The target is a PsbP C-terminal domain-containing protein from Chloracidobacterium. Its binding site spans a sheet of strands and the neighbouring helices and loops, mixing nonpolar patches with polar and charged side chains.

Target sequence: MMRHLWCGILLVTLWLAGTAAGTHTACAQEKTEPNARAASPPEVVSEVLGIRFTKPDRLWTVLNEEDSSLPKLVCLAEESDTWSPRFAVLALPSIIMPNGMEARLRQVKISYADNRRLAQSQDTADIAASQLRILKFEKTTFAGRDAMLFVYEISGEKNYRTVEYGFSYQNNFYIVQAAAPTELWEKPEGAAMFDRSFKSFSFLKSSSRK

Starting design, a 63-residue minibinder with three helices: MSEREFRAYGLIIFNYRLAMVQPRKEKEKIIEKFVKNLRILSKEQGFSKEEIKKFVEMLEKLL

The two are predicted to dock like this:
């Protein structure tokens, strides 16, 4: 089941204590001055995740959940109840991700089929029978390593397009993703801000573990 | 990874992906539907109560 005892961080045991750790601002970036003028977008640095990147926009808010057993950072374009554009980094223990590109694609397809089948047995509406459409799933290079590029759309009130880069690093599987309404992706400036963040992503060099 | 874990983890990540494109207020509905789906899947896969609790907590932390 759990691949390693190495962390004791395996999801089963870690969160039996019911971690109540809230968002911590270990390296969160606050909103700066009104949207005029900083020379460059603020960099987000996380020692816990071992990564850095530039926010898509300096005015985006960083939600930092690095103290969780499933550490993540989320940059949000707006804090409205209607979720909109985001850029996120998530590090999952590699044991919960299947090995290899084919197994990962199979898991996506099986989980989609499972969700539809199980929802039908509950007379559940729309969202459970969601229309996930795979636009791209291919090998690529990201941050100097082999990665999976996964581009998909989920239909609902609006179509949302997500671009994910997934890769293994040390004992984690990282997902670096940008999600926004499809129409934002179709605007040059919209796509460019996410591209800037993706291209700025890198691992911190301070790790002494190999 | 066992077949039953493969399916449970797949559903967790699937629901995380769905949640990203939904209003924040839908988060509770997503968790509720996941719990129902997991209970049905448990009839097929034989999850313990402790495993179900673990999987639900995992999705809650992702959202």
């Amino acid at each position: 089941m759990m691949r390693h005892l190495w962390c004791g961080i395996l999801l089963v045991t870690l969160w039996l204590a019911g971690t109540a750790a809230g968002t911590h601002t270990a390296c969160a970036q606050e909103k700066t001055e009104p949207n005029a003028r900083a020379a460059s977008p603020p960099e987000v640095v996380s020692e816990v995740l071992g990564i850095r990147f530039t926010k898509p926009d300096r005015l985006w808010t960083v939600l930092n959940e690095e103290d969780s057993s499933l550490p993540k950072l989320v940059c949000l374009a707006e804090e409205s109840d209607t979720w909109s554009p985001r850029f996120a980094v998530l590090a999952l223990p590699s044991i919960i991700m299947p090995n290899g590109m084919e197994a990962r694609l199979r898991q996506v397809k099986i989980s989609y089929a499972d969700n539809r089948r199980l929802a039908q047995s509950q007379d559940t509406a729309d969202i459970a029978a969601s229309q996930l459409r795979i636009l791209k799933f291919e090998k690529t290079t990201f941050a100097g390593r082999d990665a999976m590029l996964f581009v998909y759309e989920i239909s609902g009130e609006k179509n949302y397009r997500t671009v994910e880069y997934g890769f293994s690093y040390q004992n984690n599987f990282y997902i670096v993703q940008a999600a926004a309404p499809t129409e934002l992706w179709e605007k040059p400036e919209g796509a460019a801000m996410f591209d800037r963040s993706f291209k700025s992503f890198s691992f911190l060099k301070s790790s002494s573990r190999k | 990874m066992s077949e039953r874990e493969f399916r449970a983890y797949g559903l967790i990540i699937f629901n995380y992906r769905l949640a990203m494109v939904q209003p924040r207020k839908e988060k509770e509905k997503i968790i509720e539907k996941f719990v129902k789906n997991l209970r049905i899947l448990s009839k097929e896969q034989g999850f313990s109560k402790e495993e179900i609790k673990k999987f639900v907590e995992m999705l809650e932390k992702l959202l």

All structures and outcomes here are predicted by computer, and none has been checked by experiment. Each variant is made from, and compared with, the best design so far, called the incumbent. Substitutions always refer to the binder.

What does V21K in helix 1 do?

Result: Predicted affinity falls sharply. Val21 rests against the target's Ile154 and Tyr160, and with lysine there is no reliable binding arrangement. A charged side chain probably suits this nonpolar patch poorly.

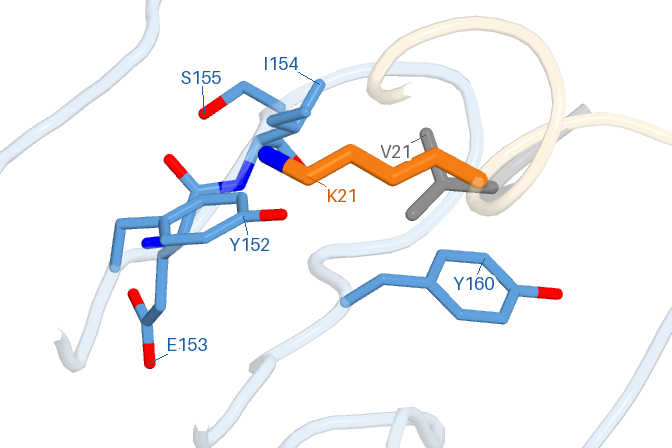
V21K overlaid on the earlier pose near target Ile154 and Tyr160, with the old side chain gray, the new one orange and target residues blue. In every panel, a dashed line is a polar contact in that particular model; the description keeps to bonds found in a majority of the models.

How does a variant with L11P in helix 1 and K54A in helix 3 fare?

Result: It comes out far behind in the prediction and cannot be placed with confidence. Leu11 lies against target Asp114 and Asn115, whereas Lys54 has no lasting target contact. Proline may disrupt the helix, but the two substitutions are not tested separately.

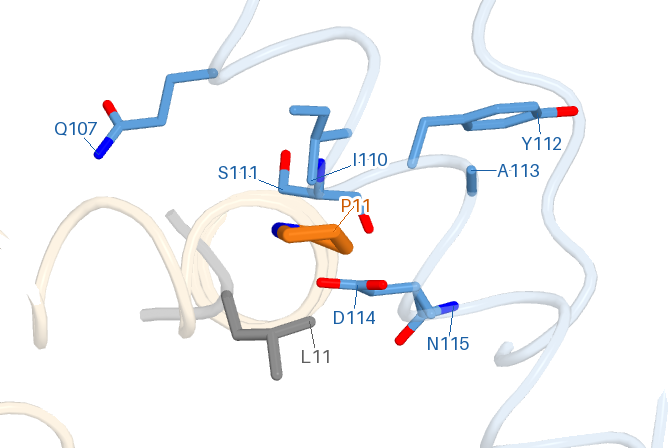
L11P overlaid on the earlier pose beside target Ser111, Asp114 and Asn115.

What happens with M20G in helix 1 and K54R in helix 3?

Result: Predicted affinity falls steeply. Met20 leans on target Arg86, which glycine hardly reaches, and position 54 still makes no stable contact. The binder shifts, and its Val21 leaves target Ile154. Lost packing and glycine's flexibility are plausible causes, though K54R may contribute.

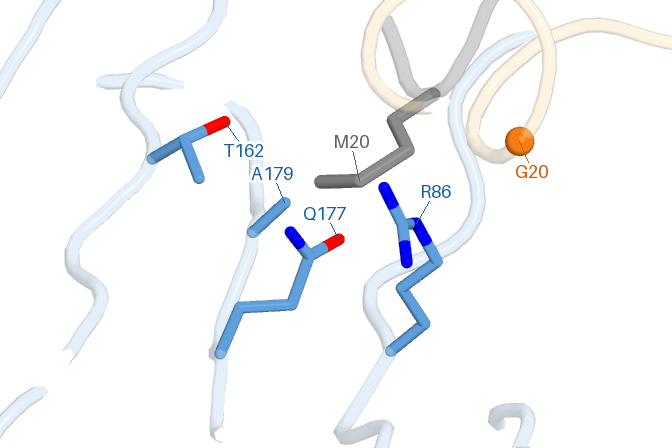
M20G with target Arg86, Thr162, Gln177 and Ala179.

What is the effect of P23F, in the loop after helix 1?

Result: The variant lands far behind in the prediction. Pro23 sits against target Thr82, and phenylalanine yields no dependable pose. The loop may need proline's rigidity or lack room for a larger ring.

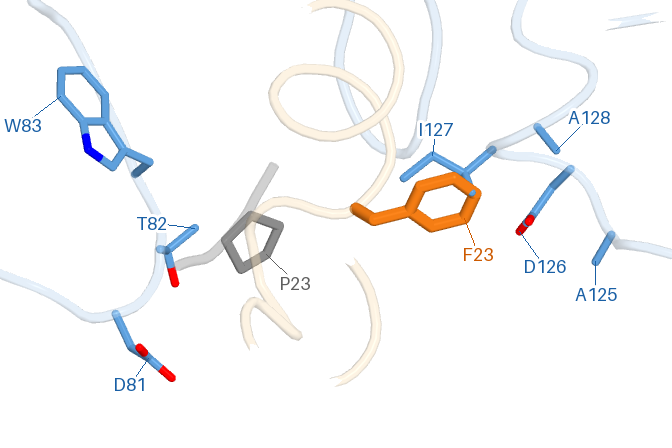
P23F overlaid on the earlier pose near target Thr82, Trp83 and Ile127.

How does I13H in helix 1 compare with the incumbent?

Result: There is a large fall in predicted affinity. Histidine keeps isoleucine's contact with target Met97 and adds target Ile96, while the binder's Lys33 loses target Ile127. A polar ring among nonpolar side chains probably costs more than the added contact returns.

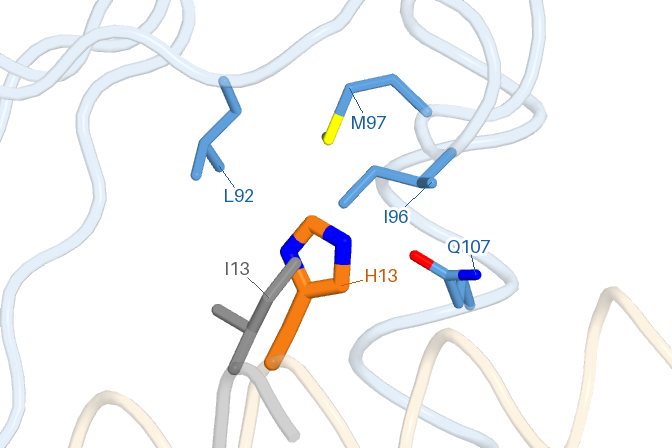
I13H among target Leu92, Ile96, Met97 and Gln107.

What does Y16Q in helix 1 change?

Result: Predicted affinity is about level, and the incumbent stays. Tyr16 lies on target Leu90 and hydrogen-bonds to target Gln177, whereas glutamine only grazes them. This suggests that tyrosine's contacts add little net benefit.

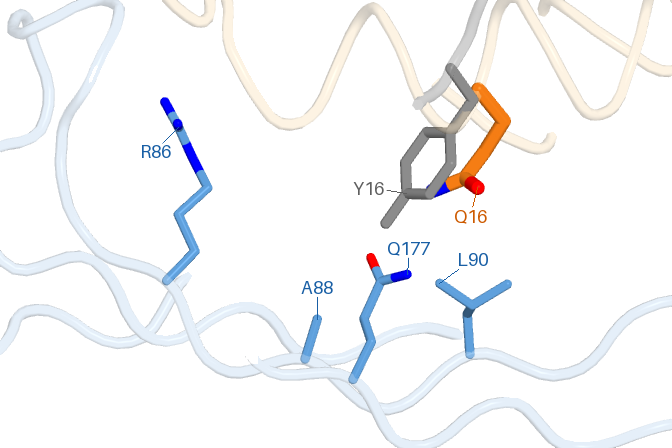
Y16Q with target Arg86, Leu90 and Gln177.

What follows from M1N, at the binder's N-terminus?

Result: Predicted affinity falls a long way. Met1 nestles against target Ile96, Met97 and Pro98, but asparagine holds no lasting contact. The binder moves, and its Arg17 parts from target Phe150 and Tyr152. The nonpolar methionine seems to anchor this end of the chain.

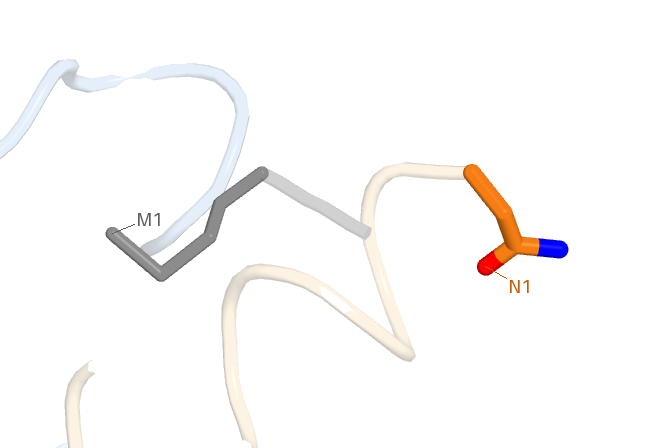
M1N with the old binder overlaid on the new pose and no target residue near enough to draw.

How does E51F in helix 3 fare?

Result: It comes out behind in the prediction. Neither side chain steadily touches the target, yet the pose changes, and the binder's Met1 and Phe6 lose target Pro98. Contacts at position 51 do not explain the outcome.

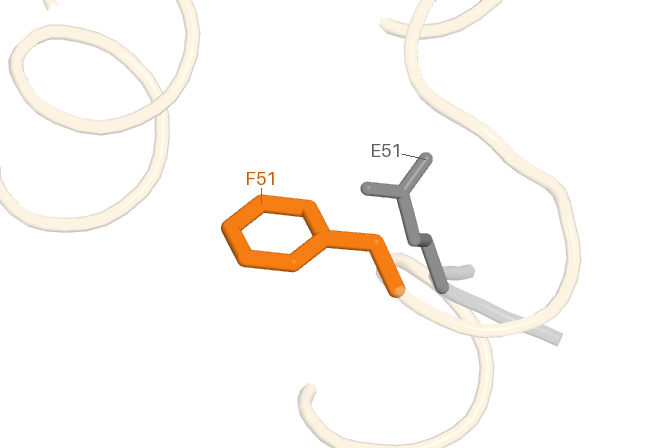
E51F with the old binder overlaid on the new pose and no target residue within drawing range.

What happens with E5I in helix 1?

Result: Predicted affinity falls sharply. Glu5 has no stable target partner, while isoleucine meets target Ile96. The binder shifts, and its Met1 loses target Ile96 and Pro98, so the new side chain may compete for a patch that is already occupied.

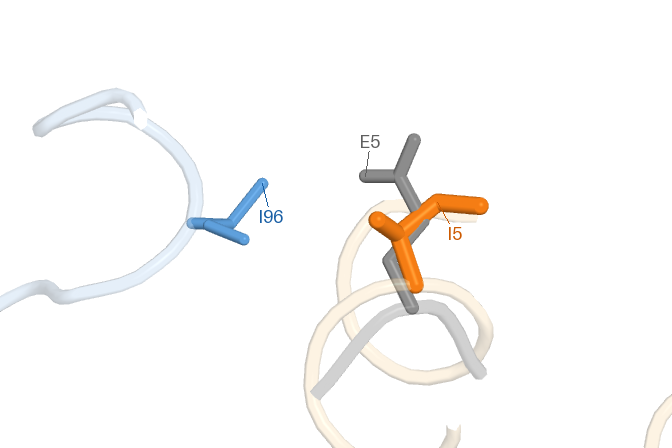
E5I beside target Ile96, with the old binder overlaid on the new pose.

What is the effect of G10Y in helix 1?

Result: The prediction puts it far behind, so the starting design remains the incumbent. Gly10 just brushes target Gln107 and Ser111, and tyrosine gives no trustworthy pose. The binder and target helices probably pass too close here to admit a ring.

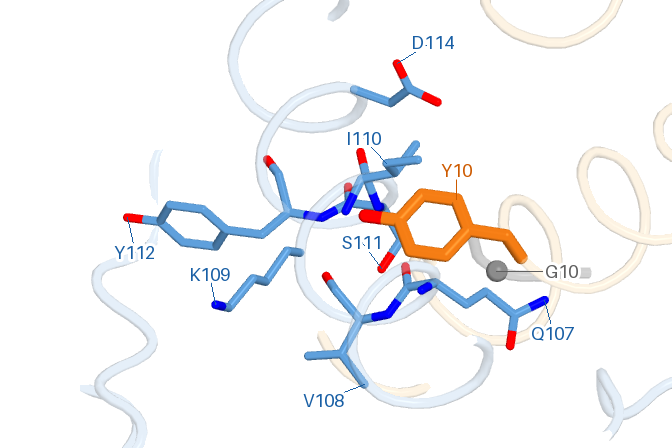
G10Y overlaid on the earlier pose near target Gln107, Ile110 and Ser111.

What does N15Y in helix 1 do?

Result: Predicted affinity rises, and this variant becomes the incumbent. Asn15 scarcely reaches target Asn115, whereas tyrosine hydrogen-bonds to it and lies against both it and target Ile127. The longer side chain appears to bridge a gap, offering nonpolar surface and a polar tip. Elsewhere, the binder's Tyr16 gains a hydrogen bond to target Arg86.

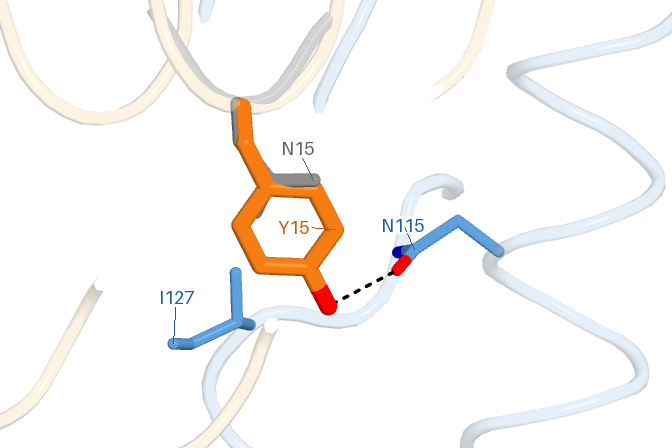
N15Y with target Asn115 and Ile127.

How does Y16W compare with the incumbent?

Result: It comes out ahead in the prediction and is carried forward with N15Y. Tryptophan gives up tyrosine's hydrogen bonds to target Arg86 and Gln177, keeps target Leu90 and reaches target Leu92 and Ile175. Given that glutamine makes little difference here, broader nonpolar coverage seems to matter more than tyrosine's hydrogen bonding.

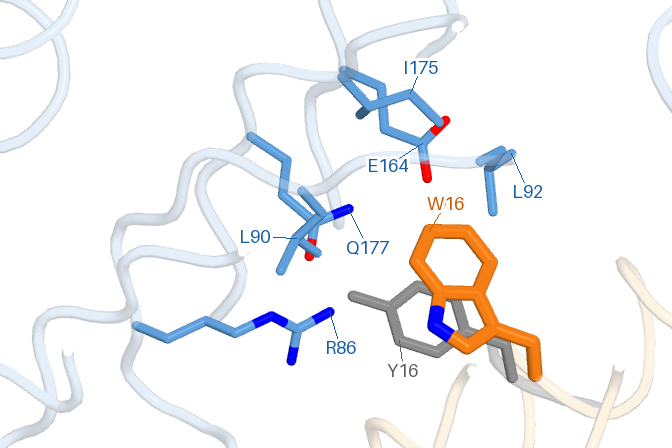
Y16W among target Arg86, Leu90, Leu92, Ile175 and Gln177.

What follows from V21I?

Result: Predicted affinity falls, and the incumbent stays. Isoleucine retains valine's contacts with target Ile154 and Tyr160 and adds target Trp83. However, the binder's Met20 loses that tryptophan, and its Arg7 and Phe14 lose target Ile110 and Leu132, respectively. The extra bulk may unsettle packing along the helix.

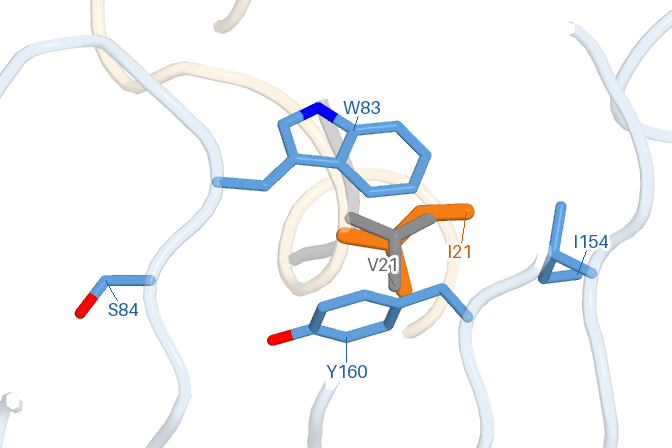
V21I with target Trp83, Ile154 and Tyr160.

What does N37R in helix 2 change?

Result: The variant roughly ties in the prediction and is not kept. Like asparagine, arginine touches target Leu118 and hydrogen-bonds to target Gln122. It trades a hydrogen bond to target Asn115 for contact with target Ala119, apparently an even exchange.

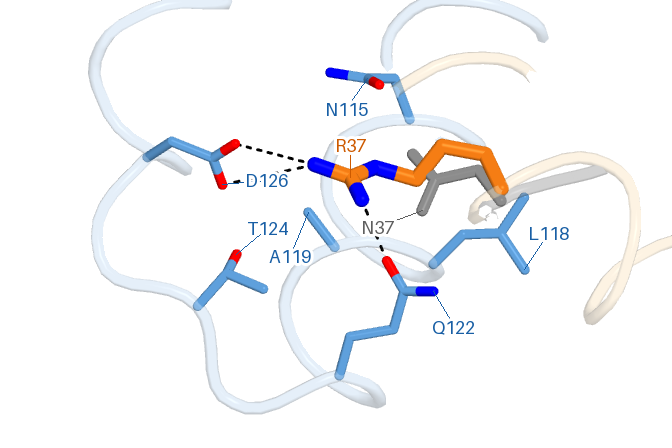
N37R near target Asn115, Leu118, Ala119 and Gln122.

What happens when V21I is combined with L41F in helix 2?

Result: Predicted affinity rises, and both substitutions enter the incumbent. Ile21 keeps to target Ile154 and Tyr160. Leu41 only skims target Arg117 and Leu118, but phenylalanine settles against that leucine, and the binder's backbone at Gly10 and Leu11 gains hydrogen bonds to target Ser111. Since V21I alone trails the same incumbent, the gain probably comes from L41F, by itself or in cooperation with Ile21.

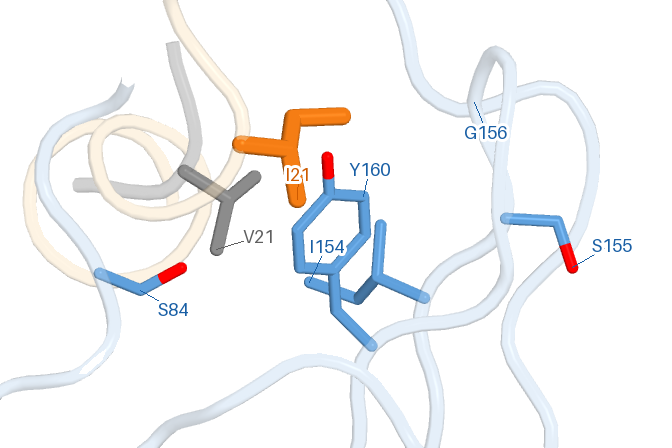
V21I with target Ser84, Ile154 and Tyr160.

How does a variant with R17L in helix 1 and F41E in helix 2 fare?

Result: It comes out far behind in the prediction, without a reliable pose. Arg17 forms a salt bridge with target Glu164 and lies against target Phe150 and Tyr152. Leucine cannot make that bridge, and Glu41 puts a charge where phenylalanine meets target Leu118. Either change could be responsible.

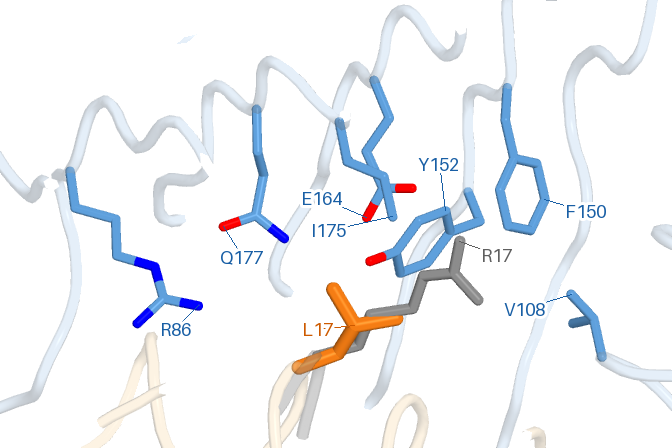
R17L overlaid on the earlier pose near target Phe150, Tyr152 and Glu164.

What is the effect of F41W with E44D, both in helix 2?

Result: Predicted affinity falls, so neither is kept. Tryptophan still meets target Leu118, but aspartate loses Glu44's salt bridge to target Arg117, presumably because it is shorter. That loss is a plausible cause, although tryptophan's bulk cannot be ruled out.

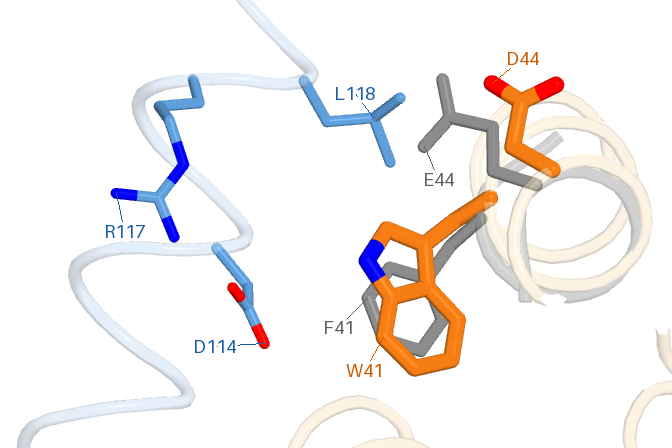
F41W and E44D with target Asp114, Arg117 and Leu118.

The best design overall carries N15Y, Y16W, V21I and L41F. It comes out far ahead of the start in the prediction, and its interface is modelled with confidence.

Final sequence: MSEREFRAYGLIIFYWRLAMIQPRKEKEKIIEKFVKNLRIFSKEQGFSKEEIKKFVEMLEKLL

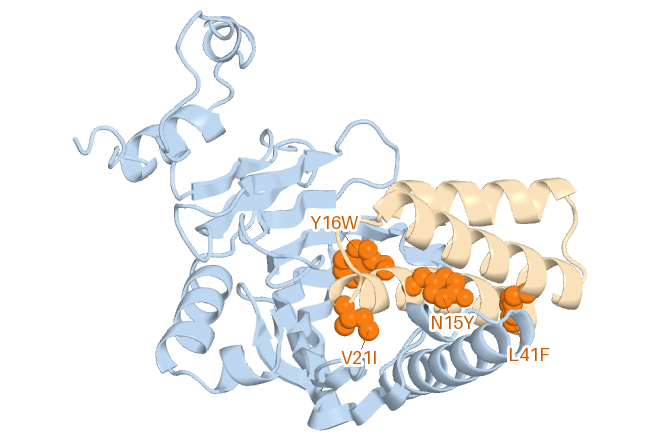
The whole final complex, with the target pale blue, the binder pale orange and side chains that differ from the start as orange spheres.

The predictions favor a binder whose helix 1 carries most of the interface, supported by helix 2. Aromatic side chains suit the places where they extend existing contact: Tyr15 against target Asn115, Trp16 over target Leu90 and Ile175, and Phe41 on target Leu118. Nonpolar side chains are preferred at positions 1 and 13, by target Met97, and at position 21, by target Ile154 and Tyr160, where isoleucine comes out ahead only alongside Phe41. The predictions also favor keeping the small Gly10 and the rigid Pro23. On the weaker evidence of paired substitutions, they favor Leu11 and Met20 for packing, and Arg17 and Glu44 for their salt bridges to target Glu164 and Arg117.

They argue against polar or charged groups on the nonpolar patches, large rings at positions 10 and 23, and probably new prolines or glycines within helix 1. New nonpolar side chains at positions 5 and 51 are also best avoided, since both shift the modelled pose and lower predicted affinity.